Fitting a minibinder to an ArsR/SmtB transcription factor

How do you cover a greasy surface bordered by charges? The site on this target, an ArsR/SmtB family metalloregulator from Actinomycetes, mixes leucines and valines with arginines and histidines. A binder has to shield the first group from water without stranding the second.

Target sequence: MQGLASPARIHILACLLQSPCPVGELTEDLTLGQPTVSHHLRLLRHVGLVTGRRARRDGRSVVYALHDAHVAALLQQVLAHVHHGDRA

Starting binder: SPSISAAELRRFERRMRILRRIQLRNIANYNPDDDPFAPDPNAPAGPGADAEKAEMLAFVIDLMRELTEVFMRQAAAAQQ

The two are predicted to dock like this:
């Protein structure tokens, strides 16, 4: 396995490419611990790939999304053939 | 089946260069005082700004490598 939880950050980005989501849904989808997912999200946010916004209703959950359309376009390009193979 | 064109490769390389430039700028300008997700300032032995920047740089290097590897695997598979 490359990098143990490899490539956890690619999987996080792939999930966010499909829709914005809170950290709890990411942990369930990826079968990863929340501290691991939160750590990756913090770093992804710092380097400009992801943004986080608190949910308006309760203020407790943070909804994560890709930072902008440039990030989304790159990920669409990188992951296009993976989705093609997965849907065969 | 889809294949990776020379134009797609050049676009990938350009997008990666732009992304890397933005990431390096964010790392250089990182200030934990402005980060709403920074560790609790009252917590013992929090990393300093230089340690955070070093972690972010290592993160970017690994991420760029991983994105390139995924893209190149797709290019190789499309050629078969």
């Amino acid at each position: 396995m490359q990098g143990l939880a490899s490539p956890a950050r690619i999987h996080i980005l792939a999930c966010l490419l499909q829709s914005p989501c809170p950290v709890g849904e990411l942990t369930e989808d990826l079968t990863l611990g929340q501290p691991t997912v939160s750590h990756h999200l913090r770093l992804l946010r710092h380097v400009g790939l992801v943004t986080g916004r608190r949910a308006r209703r309760d203020g407790r959950s943070v909804v994560y999304a890709l930072h902008d359309a440039h990030v989304a376009a790159l990920l669409q390009q990188v992951l296009a053939h993976v989705h093609h193979g997965d849907r065969a | 089946s889809p294949s990776i064109s020379a134009a797609e490769l050049r676009r990938f390389e350009r997008r990666m260069r732009i992304l890397r430039r933005i990431q390096l700028r964010n790392i250089a300008n990182y200030n934990p005082d402005d980060d709403p997700f920074a560790p609790d300032p009252n917590a013992p032995a929090g990393p300093g700004a230089d340690a955070e920047k070093a972690e972010m740089l290592a993160f970017v290097i690994d991420l760029m490598r991983e994105l390139t590897e995924v893209f190149m695997r797709q290019a190789a598979a499309a050629q078969q």

The starting design is an 80-residue minibinder with two helices joined by a long loop. Every structure and outcome here is computed, with no affinity measurement behind it. At each step a script mutates the best design so far, the reference, and the variant is compared with it. Mutated residues are always the binder's, and the residues they touch are the target's.

Problem: Glu66, in helix 2, forms a salt bridge with the target's Arg9 and rests against Ile10. What does E66K do?

Solution: It is predicted to destabilize the complex. Lysine still reaches Ile10, but the salt bridge goes, as does a hydrogen bond from binder Gln74 to the backbone of target His81. Placing a positive charge beside an arginine is the likely cost.

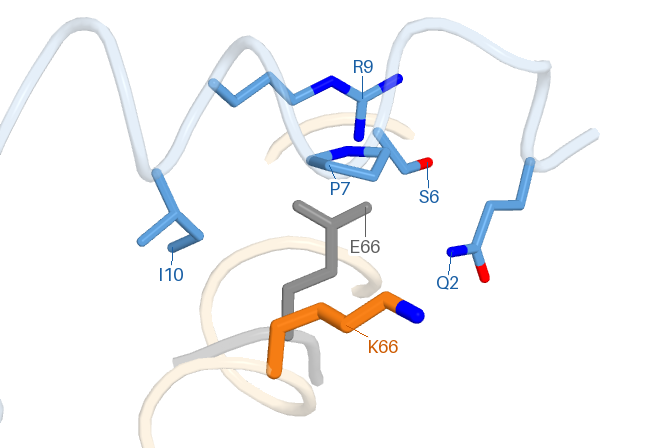
E66K near target Arg9 and Ile10, with the old side chain in gray, the new one in orange and target residues in blue. Each close-up shows one of several predicted models, with close polar atoms joined by dashes; the text goes by what most predictions agree on, which may be fewer bonds.

Problem: Ile4, near the N-terminus, has no lasting contact, Asn26 in helix 1 touches Val47, and Phe59 in helix 2 lies against Arg9, Leu43, Leu44 and Val47. How do I4S, N26L and F59L fare together?

Solution: The variant is far less likely to bind, by the model, and cannot be placed reliably on the target. Shrinking the well-connected Phe59 is a suspect, but this step cannot separate the mutations.

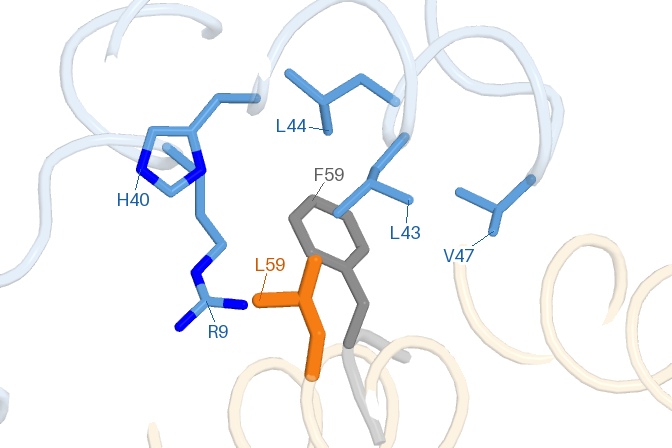
F59L, overlaid on the reference pose, with target Arg9, Leu43, Leu44 and Val47.

Problem: Ala58, in helix 2, makes no regular contact with the target. Does A58E matter?

Solution: The prediction hardly moves, and the reference stays. Glutamate finds no partner either, so its charge probably sits in water. Binder Arg15 slips off target His70 at no apparent cost.

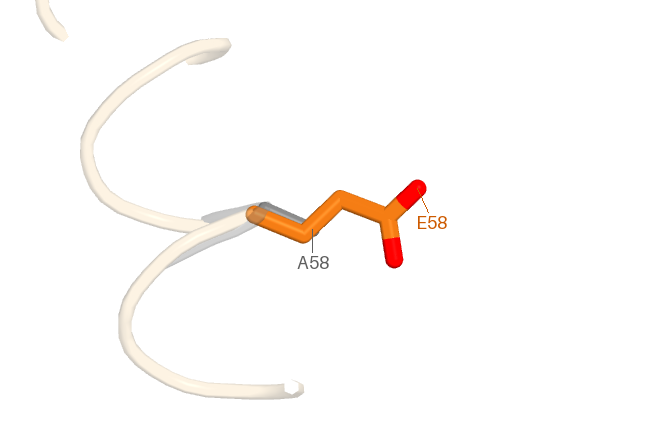
A58E, with no target residue near enough to draw.

Problem: Glu55, in helix 2, hydrogen-bonds to the target's His39 and touches Leu43. What happens with E55I?

Solution: Predicted binding is about the same, so Glu55 remains. Isoleucine keeps the Leu43 contact and gives up the hydrogen bond. Either that bond is worth little or nonpolar packing makes up for it.

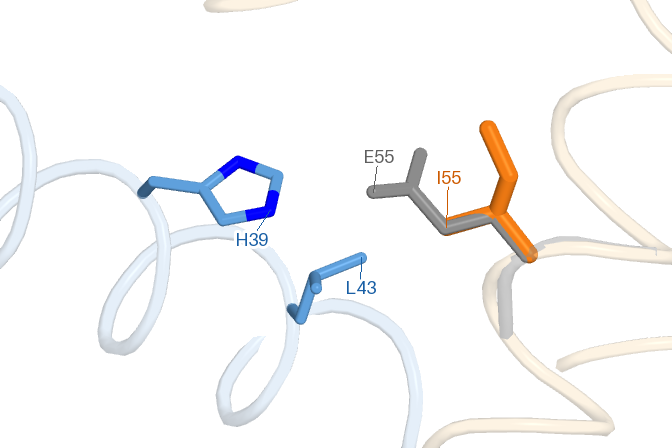
E55I beside target His39 and Leu43.

Problem: Arg15, in helix 1, lies along the target's His70, Ala73 and Leu74 and hydrogen-bonds to Gln77. Asn26 and Phe59 both touch Val47, with Phe59 also reaching Arg9, Leu43 and Leu44. What follows from R15S, N26D and F59G?

Solution: This is expected to be a much weaker binder, and no trustworthy complex emerges. Serine and glycine strip bulk from both helices, and glycine also favors helix unwinding. Any of the mutations could contribute.

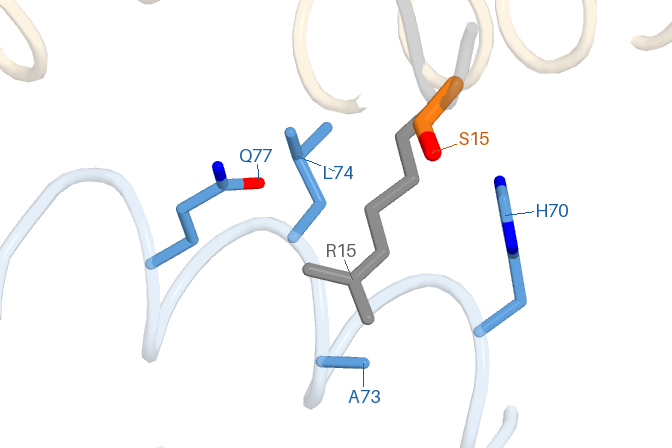
R15S, superimposed on the reference pose, with target His70, Ala73, Leu74 and Gln77.

Problem: In helix 1, Phe12 touches the target's Leu74 and Val78, and Leu19 touches Leu49 and Leu74. Glu69, in helix 2, has no regular partner. Where do F12M, L19I and E69Q leave the design?

Solution: It comes out far behind in the prediction, with its position on the target uncertain. Both helix 1 replacements are still hydrophobic, so shape may matter around Leu74, though no single mutation can be blamed.

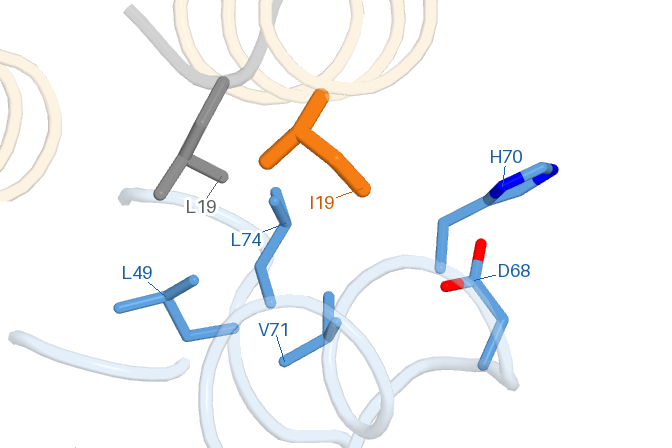
L19I among target Leu49, His70, Val71 and Leu74.

Problem: Phe59 spans the target's Arg9, Leu43, Leu44 and Val47. What does F59L do alone?

Solution: The design is predicted to bind worse. Leucine holds Arg9 and Leu43 but misses Leu44 and Val47, and binder Leu63 loses touch with Arg9. The ring seems to fill space that leucine cannot. The drop is milder than in the second step, suggesting that I4S, N26L or both added to that one.

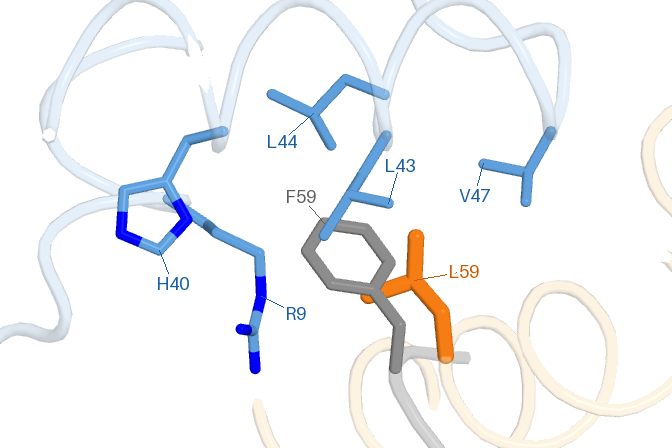
F59L with target Arg9, His40, Leu43, Leu44 and Val47.

Problem: Met16, in helix 1, leans on the target's Leu74. What is the effect of M16Q?

Solution: The model makes binding far less likely and settles on no dependable arrangement. Glutamine is about as long as methionine, but its amide needs hydrogen bonds that a leucine side chain cannot offer. This position probably needs to be nonpolar, perhaps for the binder's own fold too.

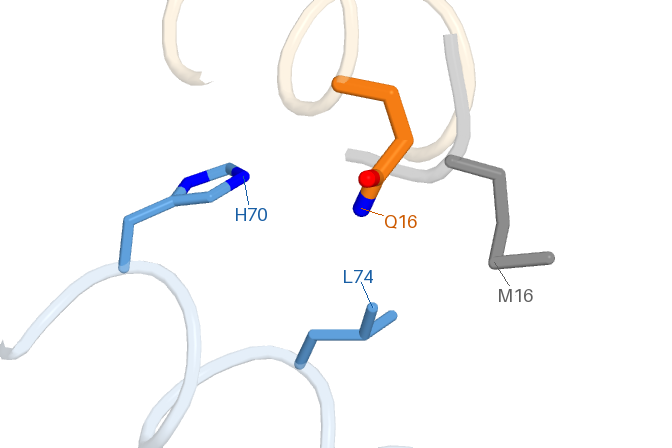
M16Q, laid over the reference pose, near target His70 and Leu74.

Problem: Pro36, in the loop, has no stable contact. Phe59 covers Arg9, Leu43, Leu44 and Val47, while Leu63, a helical turn away, meets Arg9 and Leu49. How does the design respond to P36K, F59N and L63I?

Solution: The set is predicted to destabilize the complex. Lys36 finds no partner, Ile63 keeps leucine's contacts, and Asn59 holds only Leu43, hydrogen-bonding to its backbone. Binder Val70 gains target Ile10, but binder Met56 leaves Val47, and the hydrogen bonds to target His39 and His81 disappear. Losing the ring is a plausible cause, though it is not isolated here.

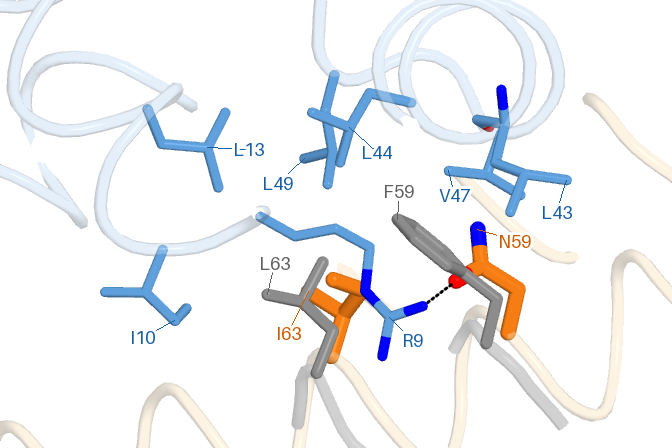
F59N and L63I with target Arg9, Leu43, Leu44, Val47 and Leu49.

Problem: With Phe59 seated against the target's Arg9, Leu43, Leu44 and Val47, what comes of F59I?

Solution: A weaker binder is expected. Like leucine, isoleucine reaches only Arg9 and Leu43. Binder Leu63 again loses Arg9, and the bond to target His81 goes too. Hydrophobicity without the ring's breadth appears insufficient.

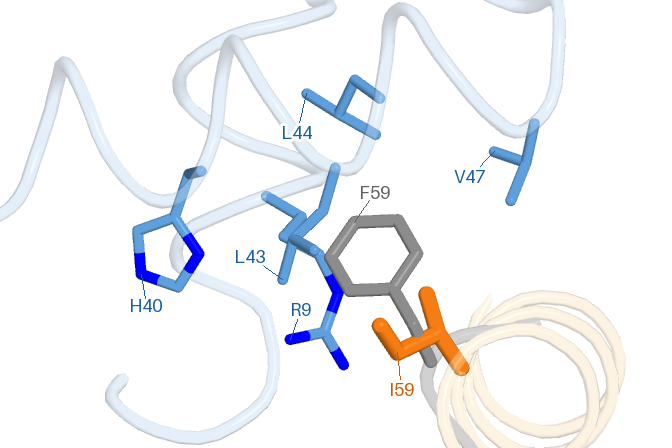
F59I facing target Arg9, Leu43, Leu44 and Val47.

Problem: Ile27, in helix 1, touches the target's Val47. In helix 2, Glu52 forms a salt bridge with Arg42, and Glu69 has no partner. What about I27M, E52Y and E69L?

Solution: The variant is predicted to bind much worse, with no clear docking position. Tyrosine cannot supply the charge that pairs with Arg42, which may contribute, but the other mutations are not cleared.

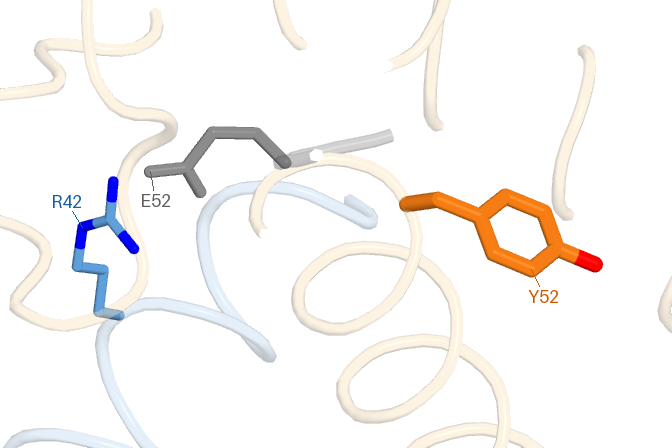
E52Y, placed on the reference pose, next to target Arg42.

Problem: Leu19 sits against the target's Leu49 and Leu74, the loop's Tyr30 lies on His46, and Glu69 is unengaged. What do L19T, Y30N and E69Y bring?

Solution: The prediction puts them far behind and yields no credible complex. Smaller polar residues at 19 and 30 would cover less of the target. Still, every variant with Leu19 mutated also changes Glu69, so those effects remain entangled.

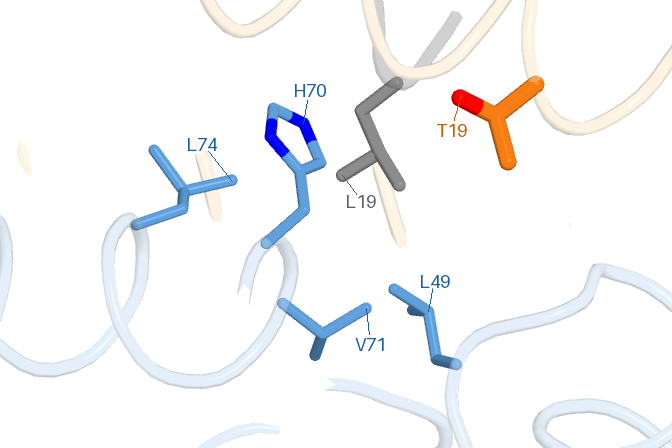
L19T, overlaid on the reference pose, with target Leu49, Val71 and Leu74.

Problem: In helix 1, Arg11 only grazes the target's Gln77, and Met16 touches Leu74. The loop's Pro39 has no lasting contact. How do R11A, M16A and P39D turn out?

Solution: Binding becomes much less likely by the model, which cannot place the variant with confidence. Together with M16Q, this fits a need for nonpolar bulk at 16, although the accompanying mutations may share responsibility.

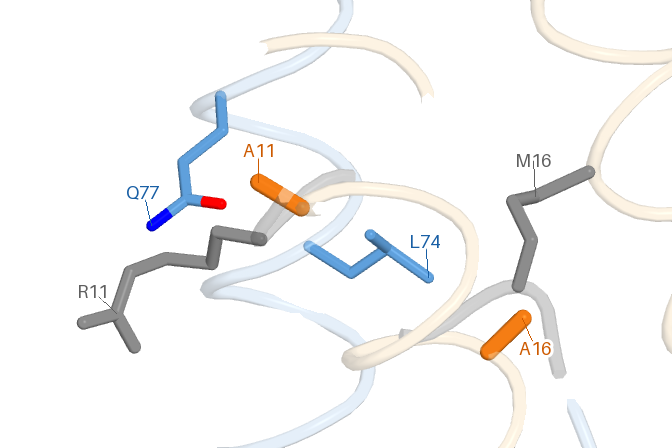
M16A and R11A near target Leu74 and Gln77.

Problem: The loop's Asp35 forms a salt bridge with the target's Arg45 and both touches and hydrogen-bonds to His46. In helix 2, Leu63 meets Arg9 and Leu49, while Arg65 has no regular contact. What results from D35E, L63Y and R65Y?

Solution: They are predicted to destabilize the complex severely, leaving its geometry unresolved. Tyrosine may crowd position 63, or the longer acid may misalign the loop. Neither idea is tested separately.

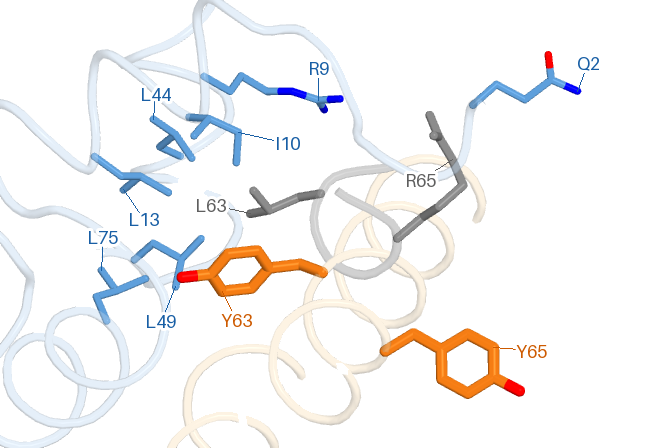
L63Y and R65Y with target Arg9, Ile10, Leu13 and Leu49.

Problem: Ala58 stands clear of the target. What does A58T change?

Solution: The two designs are about level in the prediction, and alanine stays. Threonine, like glutamate, makes no lasting contact. Binder Gln74 loses its bond to target His81, suggesting that this bond counts for little.

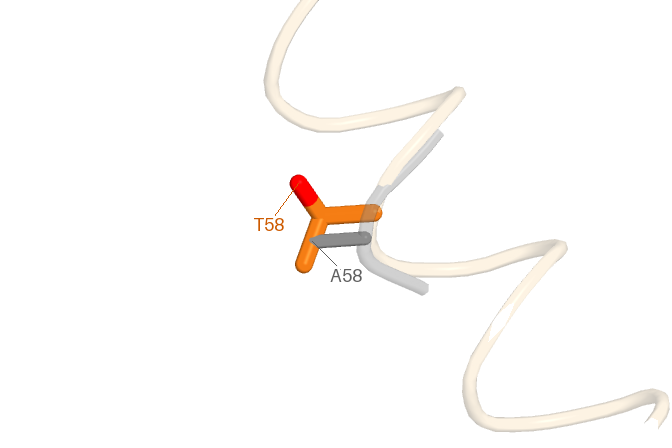
A58T, with no target residue within drawing range.

Problem: Glu66 pairs with the target's Arg9 and touches Ile10. What does E66D do?

Solution: It is predicted to stabilize the complex, and the variant becomes the reference. Aspartate keeps both interactions and adds contact with Pro7, while binder Phe37 picks up target Gly52. The shorter acid may fit more snugly while retaining the negative charge that lysine reversed.

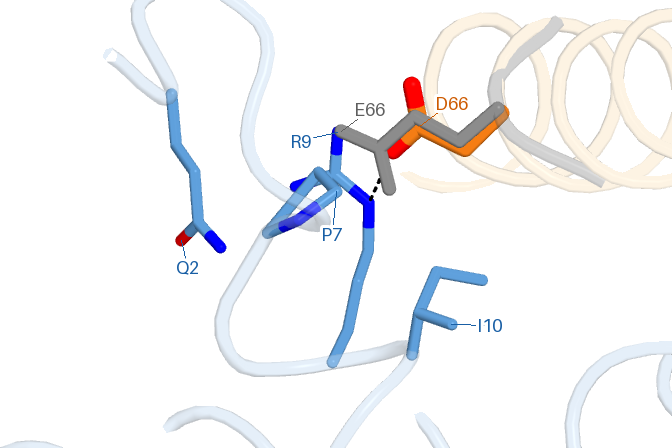
E66D beside target Pro7, Arg9 and Ile10.

Problem: In the reference, now carrying Asp66, Gln23 in helix 1 touches the target's Val47 and Leu49. The loop's Phe37 meets Arg45, Gly52 and Val62, and Phe71 in helix 2 meets Gln77 and Val78. How do Q23M, F37L and F71Y fare?

Solution: The variant comes out ahead in the prediction, and all three mutations enter the reference. Met23 keeps the same neighbors, whose nonpolar surfaces plausibly suit it better than an amide. Leu37 retains the old contacts and adds target Arg54, through packing and a backbone hydrogen bond. Tyr71 only brushes Val78.

Helix 1 also rearranges its contacts: binder Arg15, Met16 and Ile18 gain packing against target Gln77, Val78 and Leu74, respectively. Binder Glu8 loses its backbone bond to Gln77, Phe12 leaves Leu74, and Arg15 leaves Ala73. No one mutation can claim the gain.

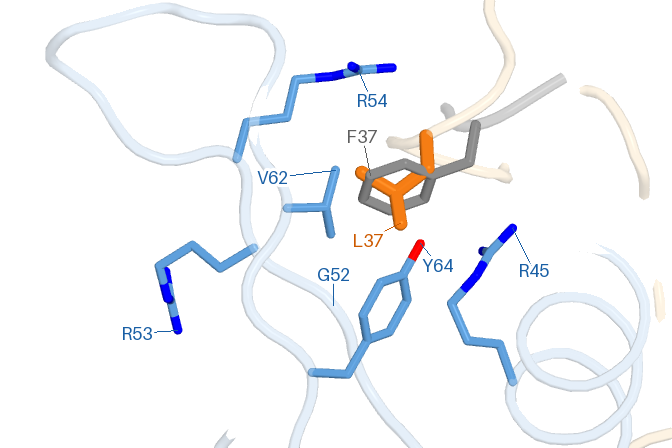
F37L with target Arg45, Gly52, Arg54 and Val62.

Problem: Tyr30, in the loop, lies against the target's His46. Does Y30F make a difference?

Solution: Predicted binding is essentially unchanged, so tyrosine stays. Phenylalanine keeps the His46 contact, suggesting that the hydroxyl is dispensable. A salt bridge between binder Glu55 and target Arg42 disappears without evident penalty.

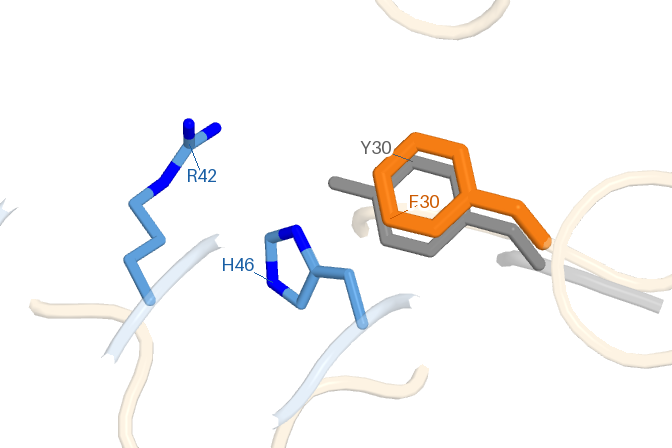
Y30F near target Arg42 and His46.

The best design overall carries Q23M, F37L, E66D and F71Y. It is predicted to bind far better than the start, and its modelled interface is a confident one.

Final binder: SPSISAAELRRFERRMRILRRIMLRNIANYNPDDDPLAPDPNAPAGPGADAEKAEMLAFVIDLMRDLTEVYMRQAAAAQQ

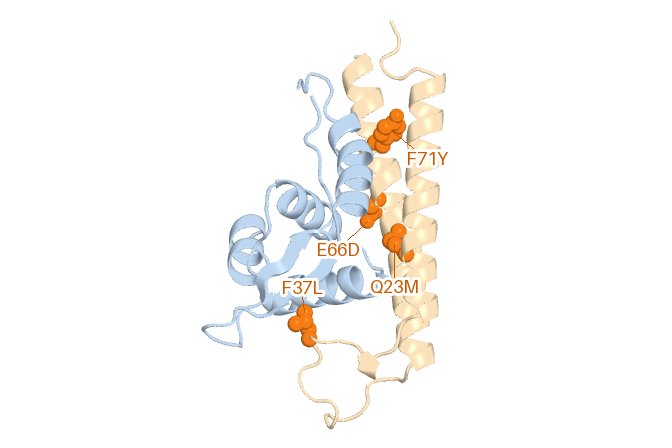
The final complex, with the target in pale blue, the binder in pale orange and side chains that differ from the start as orange spheres.

What does this target want? The predictions favor a broad aromatic ring at binder position 59, spanning target Arg9, Leu43, Leu44 and Val47, and a long nonpolar side chain at 16, near target Leu74 and Val78. Binder Phe12, Leu19, Met23, Ile27, Met56, Leu63 and Leu67 extend the hydrophobic face, though their individual worth is untested.

Around that face, the predictions favor an acid at binder position 66 opposite target Arg9, preferably aspartate. The best design also pairs binder Asp35 with target Arg45, Glu52 with Arg42 and Arg15 with Gln77, and sets Leu37 against the target's strands. Binder positions 55 and 58 tolerate the replacements tried, and either tyrosine or phenylalanine serves at 30. The changes the predictions argue against are a positive charge at 66, a smaller side chain at 59 and a polar one at 16.